The starting design is a nanobody that sits against the molybdopterin synthase sulfur carrier subunit of an unclassified candidate division NC10 bacterium, touching it with all three CDR loops. Every structure and binding effect described here is a computational prediction, with no measurement behind it.

Starting nanobody: QVQLQESGGGLVAAGGSLRLSCAASGNTFGIVAMGWYRQAPGKERELVASIITEHIIKYADSVKGRFTISRDNAKNTVYLAMASLKPEDTAVYYCAAASLSTLLRGRRLFTAMDYWGQGTQVTVSS

Target: MGSLVRVRLFAPFDRLCGRRDVVAEFSGTPRLADVLLRLVEQHPALGGYILKRTGHGPVDFENYFLACVGETIVLPEDMIPDGTEVKLFVPHAGG

Predicted structure:
């Protein structure tokens, strides 16, 4: 069966999408990278904030935002099990 | 190098309030977490509150509902509003900060801190 992943969106992503969360469905267990690409597909306004331009390489992700499950930071290569809530946010930076 | 400077400590009666401030200066690029720890005489240093964003905050159970952490990113300053103070809150309060690289290395939102202030004494009299 498929997997459901809920993504909680914090500033600026909630404003960009006009909602506080998005649910995405997958045929298997996605990696975070798969979740992020689906978000951009559903909400193209996120693309400029989430995706790096590589020119010639595979799609890459910006590194100034964070994703977490509970208190654990998750990275694009990490598997995201069915029923997981992922929080997506930009941490405050000094200077 | 990041320097953290606490202020606002002092002597207050039980049930009273204090507001601590901590300003970060120096090379603050990359600082993403700030927070407050405290150490009472004869005890281990413990987390009081830590903030990454206005929505990503952790409090020690002993202070929930009484203390509020907040942050002004334009000023690189974190605040701790302390209300309903008890004698058990008496301690040296330390400001602390962590870089993004430290959070990523630990894979945790609320983990070890990189920088520490010198501390400010809070004394709550009965």
């Amino acid at each position: 069966m498929g997997s459901l992943v809920r993504v909680r969106l914090f500033a600026p992503f909630d404003r960009l999408c006009g909602r506080r969360d998005v649910v995405a469905e997958f045929s298997g267990t996605p990696r975070l990278a798969d979740v992020l690409l689906r978000l951009v597909e559903q909400h193209p306004a996120l693309g400029g904030y989430i995706l790096k331009r590589t020119g010639h390489g595979p799609v890459d992700f910006e590194n100034y935002f964070l994703a977490c499950v509970g208190e654990t930071i998750v990275l694009p290569e990490d598997m995201i099990p069915d029923g997981t809530e992922v929080k997506l946010f930009v941490p405050h930076a000094g200077g | 190098q990041v320097q953290l400077q606490e202020s606002g400590g002092g002597l207050v009666a039980a049930g009273g309030s204090l507001r601590l401030s901590c300003a970060a200066s120096g090379n603050t690029f990359g600082i993403v977490a700030m927070g407050w720890y405290r150490q009472a005489p004869g005890k281990e240093r413990e987390l009081v509150a830590s903030i990454i964003t206005e929505h990503i905050i952790k409090y020690a159970d002993s202070v929930k509902g009484r203390f509020t952490i907040s942050r002004d990113n334009a000023k690189n300053t974190v605040y701790l509003a302390m209300a309903s103070l008890k004698p058990e809150d008496t301690a040296v309060y330390y400001c602390a900060a962590a870089s993004l690289s430290t959070l990523l290395r630990g894979r945790r939102l609320f983990t070890a801190m990189d920088y520490w202030g010198q501390g400010t004494q809070v004394t709550v009299s009965s």

Residues are numbered sequentially along each chain, not by an antibody scheme. In CDR3, Arg107 and Leu109 form backbone hydrogen bonds with the target's Ile73 and Glu71. CDR2 rests on the target's Phe10, Phe89, Pro91 and His92, while CDR1 meets its C-terminal tail. Each step mutates the running best, which at first is this design.

## Step 1: Ala33Val

The binder's Ala33, in CDR1, has no stable contact with the target. Incorporating Ala33Val is predicted to leave affinity about the same. Valine makes no lasting contact either, which probably explains why, and the mutation is not kept.

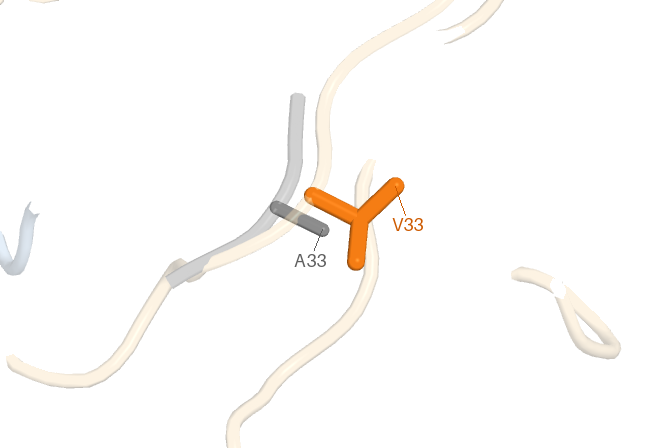
Ala33Val, with the old side chain gray and the new one orange; target residues, blue in close-ups, are too distant to appear here. Dashes in these pictures mark polar contacts in a single prediction; the text goes by what most predictions agree on, which may be fewer bonds.

## Step 2: Arg107Leu+Leu109Arg

The binder's Arg107 hydrogen-bonds to target Ile73, lies against Leu75 and forms a salt bridge with Asp78. Leu109 nestles among target Cys68, Glu71, Ile73 and Phe89. All told, the Arg107Leu+Leu109Arg variant is predicted to bind far more weakly, and is discarded.

No reliable bound arrangement emerges. Removing a salt bridge and putting a charge into a largely nonpolar patch could each be costly, but this step cannot separate them.

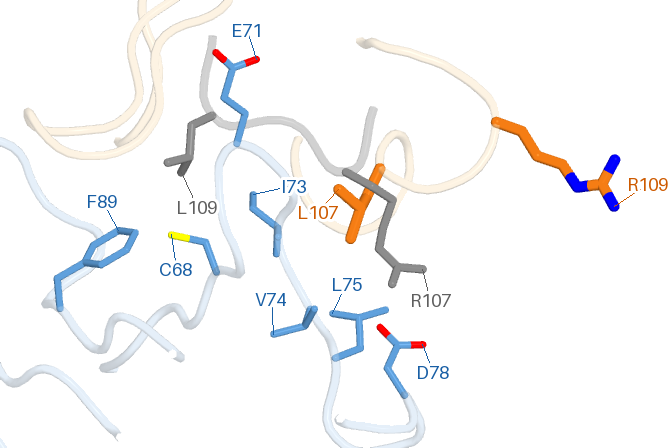
Arg107Leu+Leu109Arg, with target residues including Cys68, Glu71, Ile73, Asp78 and Phe89.

## Step 3: Ile31Phe

Ile31 in CDR1 shares a backbone hydrogen bond with target Gly94. Ile31Phe is computed to be roughly neutral for binding. Phenylalanine lacks that bond and only grazes target His92, suggesting that the bond contributes little by itself. Isoleucine stays.

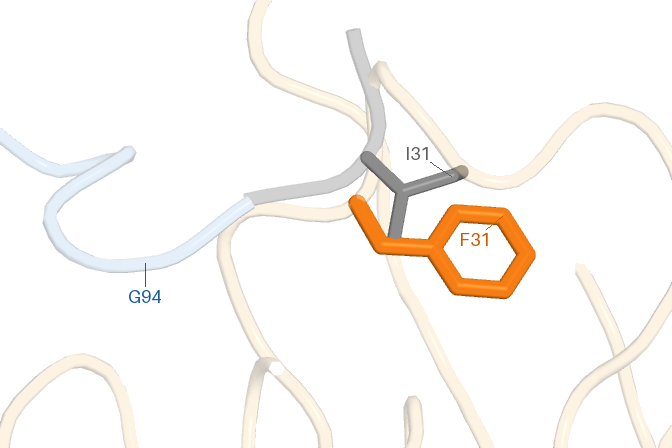
Ile31Phe beside target Gly94.

## Step 4: Ile52Asp

Ile52 in CDR2 rests against target Pro91. Incorporating Ile52Asp is expected to reduce affinity, so it is not kept. Aspartate finds no steady partner, although the binder's Thr53 gains contact with target Phe89. A nonpolar proline ring probably offers a carboxylate nothing in return for shedding its water.

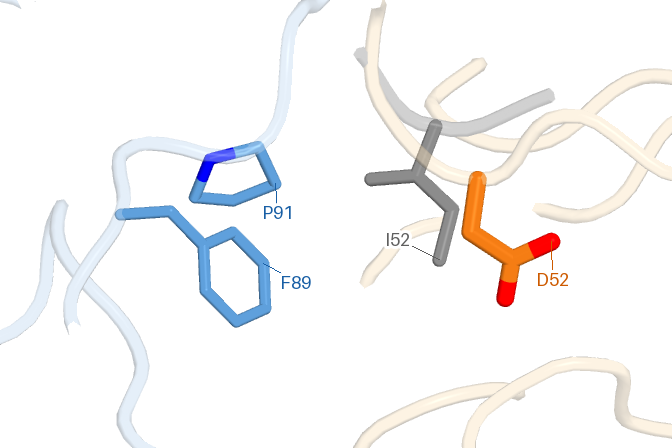
Ile52Asp with target Phe89 and Pro91.

## Step 5: Leu109Asn

The binder's Leu109, which touches target Cys68, Glu71, Ile73 and Phe89, now changes alone. All told, the Leu109Asn variant is modelled as binding far more weakly, and it cannot be placed on the target with confidence. Asparagine is close to leucine in size but polar, so the likely loss is hydrophobic packing. Leucine stays.

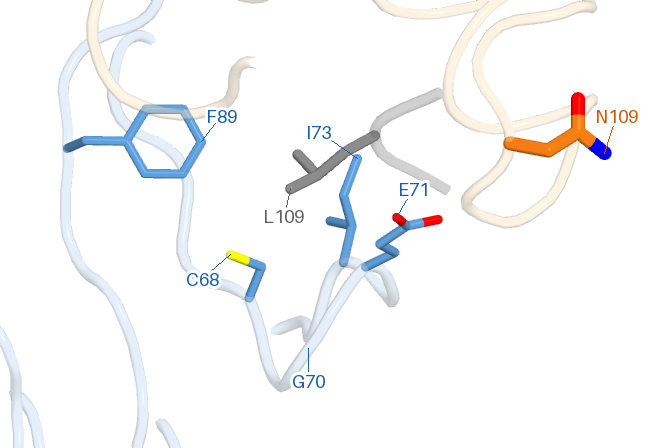
Leu109Asn laid onto the earlier design's pose, with target Cys68, Glu71, Ile73 and Phe89.

## Step 6: Thr28Ser

Thr28 in CDR1 brushes target Gly94 and Gly95. Thr28Ser is predicted to be about neutral and is set aside. Serine still brushes Gly94, and the missing methyl group apparently matters little at this edge of the interface.

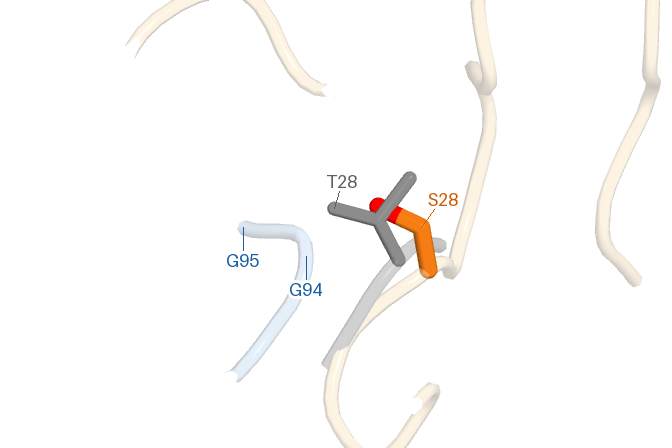
Thr28Ser near target Gly94 and Gly95.

## Step 7: Leu109Phe

The binder's Leu109, seated among target Cys68, Glu71, Ile73 and Phe89, becomes aromatic. Incorporating Leu109Phe is predicted to lower affinity, and the running best stands.

Phenylalanine keeps the backbone bond to Glu71 and most of the packing, but not the contact with Phe89. The binder's Arg108 also stops packing against Glu71. Hydrophobicity seems enough to preserve the pose, while the larger, flat ring probably fits less well than leucine.

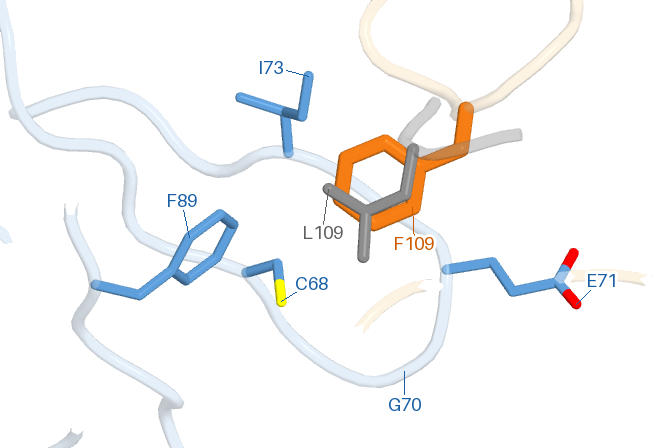
Leu109Phe with target Cys68, Gly70, Glu71, Ile73 and Phe89.

## Step 8: Lys58Arg+Leu104Tyr

Lys58 in CDR2 lies against target Glu71 and forms a salt bridge with it. Leu104 in CDR3 skims target Leu66, Ile73 and Leu75. All told, the Lys58Arg+Leu104Tyr variant is computed to bind more weakly, and neither mutation is kept.

Arginine retains the salt bridge but loses the packing, and the binder's Arg108 also loses its packing against Glu71. Tyrosine settles onto the residues that leucine skimmed and hydrogen-bonds to the backbone of target Asn63 and Phe65. Added contacts thus do not guarantee a gain, and either mutation could be responsible.

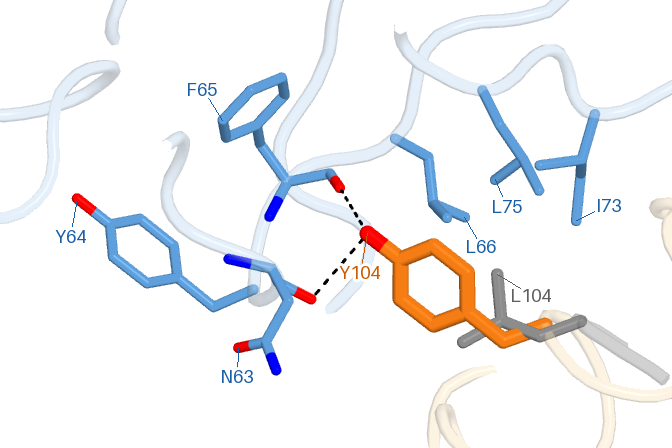
Leu104Tyr with target Asn63, Phe65, Leu66, Ile73 and Leu75.

## Step 9: Phe29Ser+His55Asp

Phe29 in CDR1 makes no lasting target contact, while His55 in CDR2 leans on target Phe10. Phe29Ser+His55Asp is predicted to be favorable for binding, and the pair enters the running best.

Ser29 has no steady contact either, and Asp55 still leans on Phe10. The contacts do not explain the gain, and neither mutation can be credited alone.

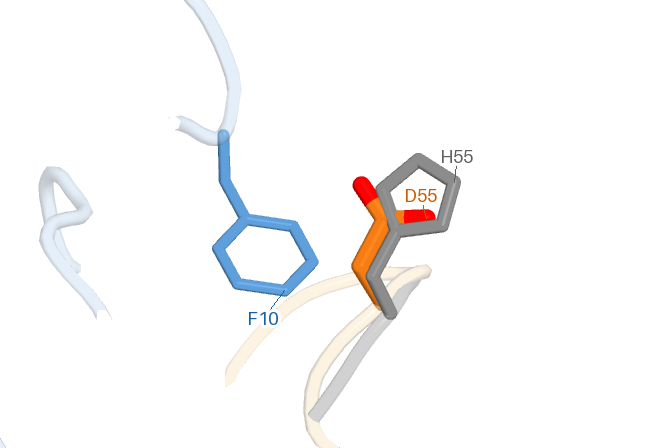
His55Asp beside target Phe10.

## Step 10: Leu100Val

Leu100 in CDR3 packs against target Leu66. Incorporating Leu100Val is expected to reduce affinity, so leucine stays. Valine only just reaches Leu66, and is probably too short to maintain this hydrophobic contact.

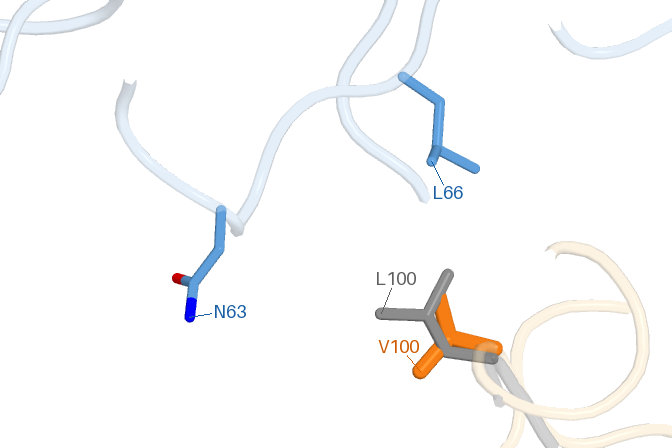
Leu100Val with target Asn63 and Leu66.

## Step 11: Leu109Gly

In the running best, Leu109 touches target Cys68, Glu71 and Ile73 and retains its backbone bond to Glu71. All told, the Leu109Gly variant is predicted to bind far more weakly, and is dropped. No dependable pose is found. Glycine removes the side chain and loosens the backbone, which may undermine both packing and hydrogen bonding.

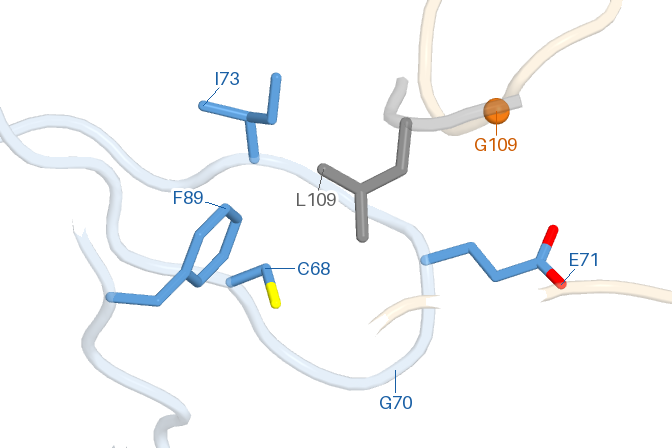
Leu109Gly laid onto the earlier design's pose, with target Cys68, Glu71, Ile73 and Phe89.

## Step 12: Ile56Phe

Ile56 in CDR2 contacts target Phe10 and Phe89. Ile56Phe is computed to favor binding and joins Phe29Ser+His55Asp in the running best.

Phenylalanine keeps both contacts and also reaches target Lys87. Its broad ring probably covers more of this aromatic patch, and the hydrocarbon portion of a lysine can offer further packing surface.

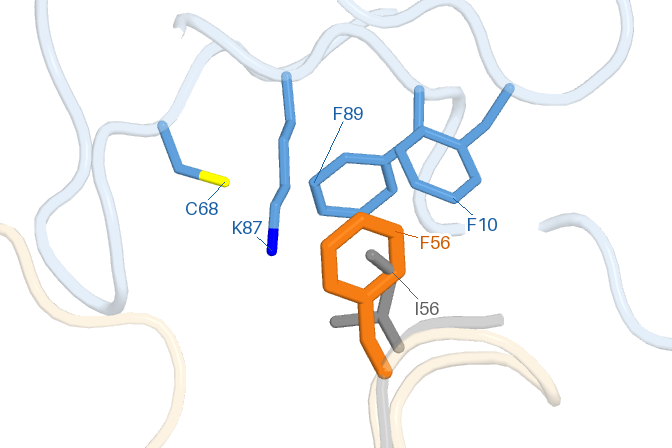
Ile56Phe with target Phe10, Cys68, Lys87 and Phe89.

## Step 13: Leu109Gly

With Phe56 in place, the binder's Leu109 touches target Phe89 again, along with Cys68, Glu71 and Ile73. Incorporating Leu109Gly here is predicted to reduce affinity sharply. The pose is again uncertain, so the improved CDR2 apparently cannot make up for the missing leucine. The running best is unchanged.

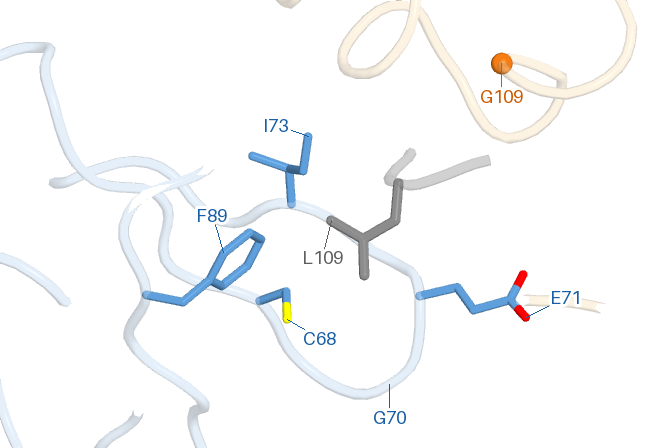
Leu109Gly overlaid on the earlier design's pose, near target Cys68, Gly70, Glu71, Ile73 and Phe89.

## Step 14: Leu104Lys

The binder's Leu104 makes only glancing contact with target Leu66, Ile73 and Leu75. All told, the Leu104Lys variant is predicted to bind more strongly, and becomes the running best.

Lysine lies against Leu66 and Leu75 and hydrogen-bonds to the backbone of target Asn63. Elsewhere in the binder, Leu100 gains contact with target Tyr64, while Arg108 loses its packing and salt bridge with Glu71. A flexible hydrocarbon stem with a polar tip plausibly suits this mixed surface. Tyrosine makes similar contacts in step 8, but its effect there cannot be separated from that of Lys58Arg.

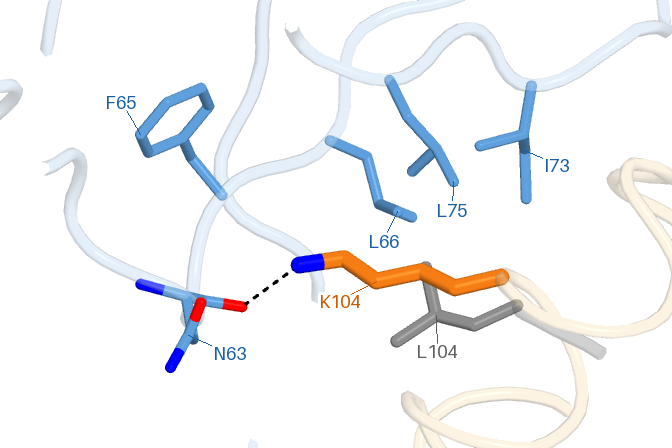
Leu104Lys with target Asn63, Phe65, Leu66, Ile73 and Leu75.

## Step 15: Asp55Trp+Leu103Tyr

The binder's Asp55 rests on target Phe10, and Leu103 in CDR3 grazes target Leu66 and Ile73. Asp55Trp+Leu103Tyr is modelled as strongly unfavorable for binding and is rejected.

Tryptophan still meets Phe10, and tyrosine packs against Ile73. However, the binder's Ile31 loses its bond to Gly94, Thr53 its contact with Phe89, and Lys58 its packing against Glu71. These scattered losses suggest that added bulk shifts the nanobody, though it is unclear which mutation is responsible.

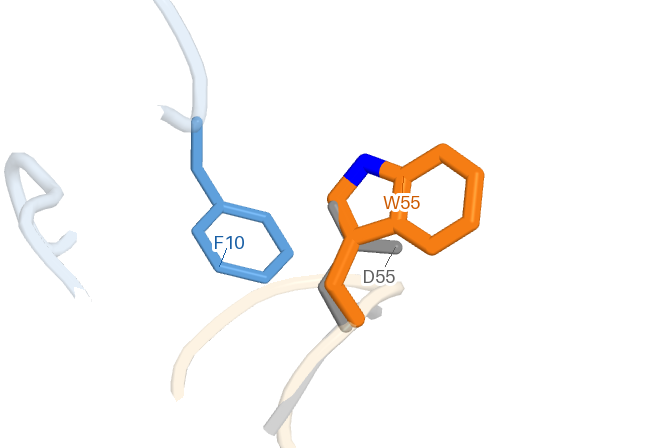
Asp55Trp beside target Phe10.

## Step 16: Ala98Gly

Ala98 in CDR3 has no persistent target contact. Incorporating Ala98Gly is not expected to alter affinity appreciably. Glycine has no such contact either, and any added flexibility seems to matter little. Alanine stays.

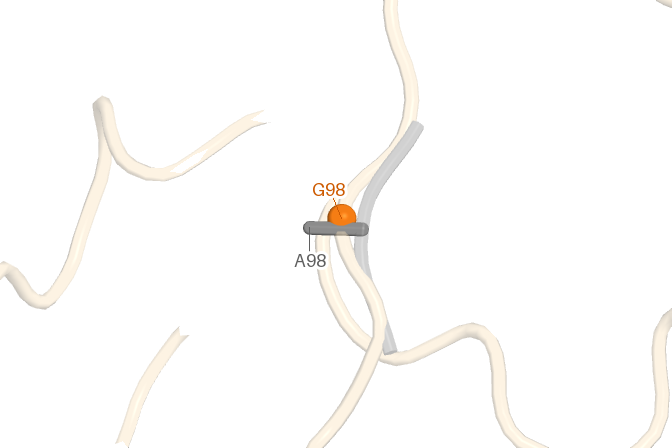
Ala98Gly, with no target residue near enough to be drawn.

## Step 17: Met113Tyr

Met113 in CDR3 also lacks a steady partner on the target. All told, the Met113Tyr variant is predicted to bind much as before, and is not kept. Tyrosine gains no contact. The binder's Leu109 loses touch with target Phe89, suggesting that this part of its packing is dispensable.

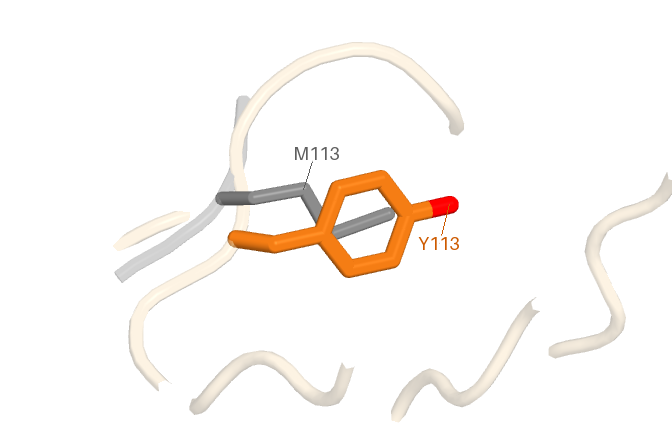
Met113Tyr, with no target residue close enough to appear.

## Step 18: Gly30Asn

Gly30 in CDR1 makes no stable target contact. Gly30Asn is computed to be essentially neutral for binding. Asparagine brushes target Gly94, probably too lightly to matter, and glycine stays.

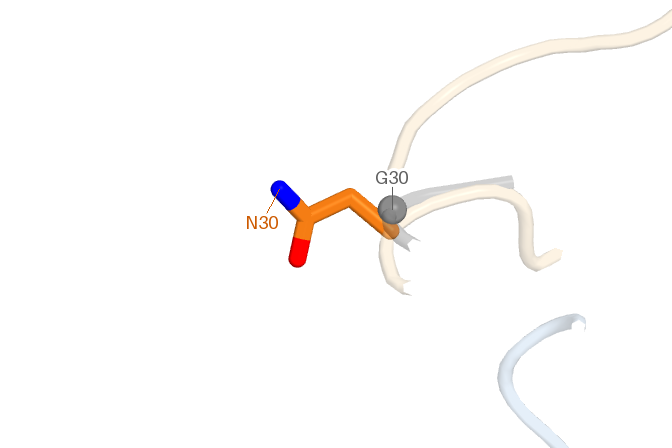
Gly30Asn, with no target residue within drawing range.

## The final design and what the target wants

The overall best design carries Phe29Ser+His55Asp+Ile56Phe+Leu104Lys. It is predicted to bind far better than the starting design, with a confidently modelled interface.

Final nanobody: QVQLQESGGGLVAAGGSLRLSCAASGNTSGIVAMGWYRQAPGKERELVASIITEDFIKYADSVKGRFTISRDNAKNTVYLAMASLKPEDTAVYYCAAASLSTLKRGRRLFTAMDYWGQGTQVTVSS

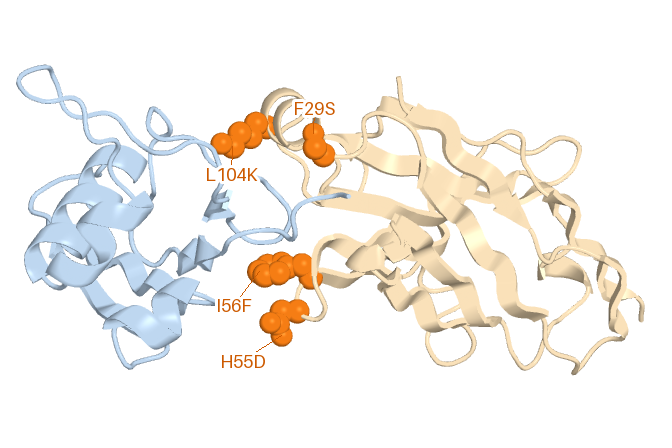
The whole final complex, with the target pale blue, the binder pale orange and the side chains that differ from the start as orange spheres.

The predictions favor a CDR3 that pairs its backbone with target Glu71 and Ile73 and places Leu109 against Cys68 and Ile73. Leucine outperforms every replacement tried there. They also favor leucine's reach at binder position 100, against target Leu66, and lysine at 104, where one side chain can both pack and hydrogen-bond. The binder's Arg107 and Lys58 keep their salt bridges to target Asp78 and Glu71, though neither is tested alone.

In CDR2, the predictions favor nonpolar Ile52 against target Pro91 and aromatic Phe56 across target Phe10, Lys87 and Phe89. The binder's Ser29 and Asp55 are supported only as a pair.

The changes they advise against are a polar residue, glycine or phenylalanine at binder position 109, aspartate at 52, a shorter side chain at 100, and the pairs Arg107Leu+Leu109Arg, Lys58Arg+Leu104Tyr and Asp55Trp+Leu103Tyr. The single mutations tried in CDR1 and at positions 98 and 113 make little predicted difference.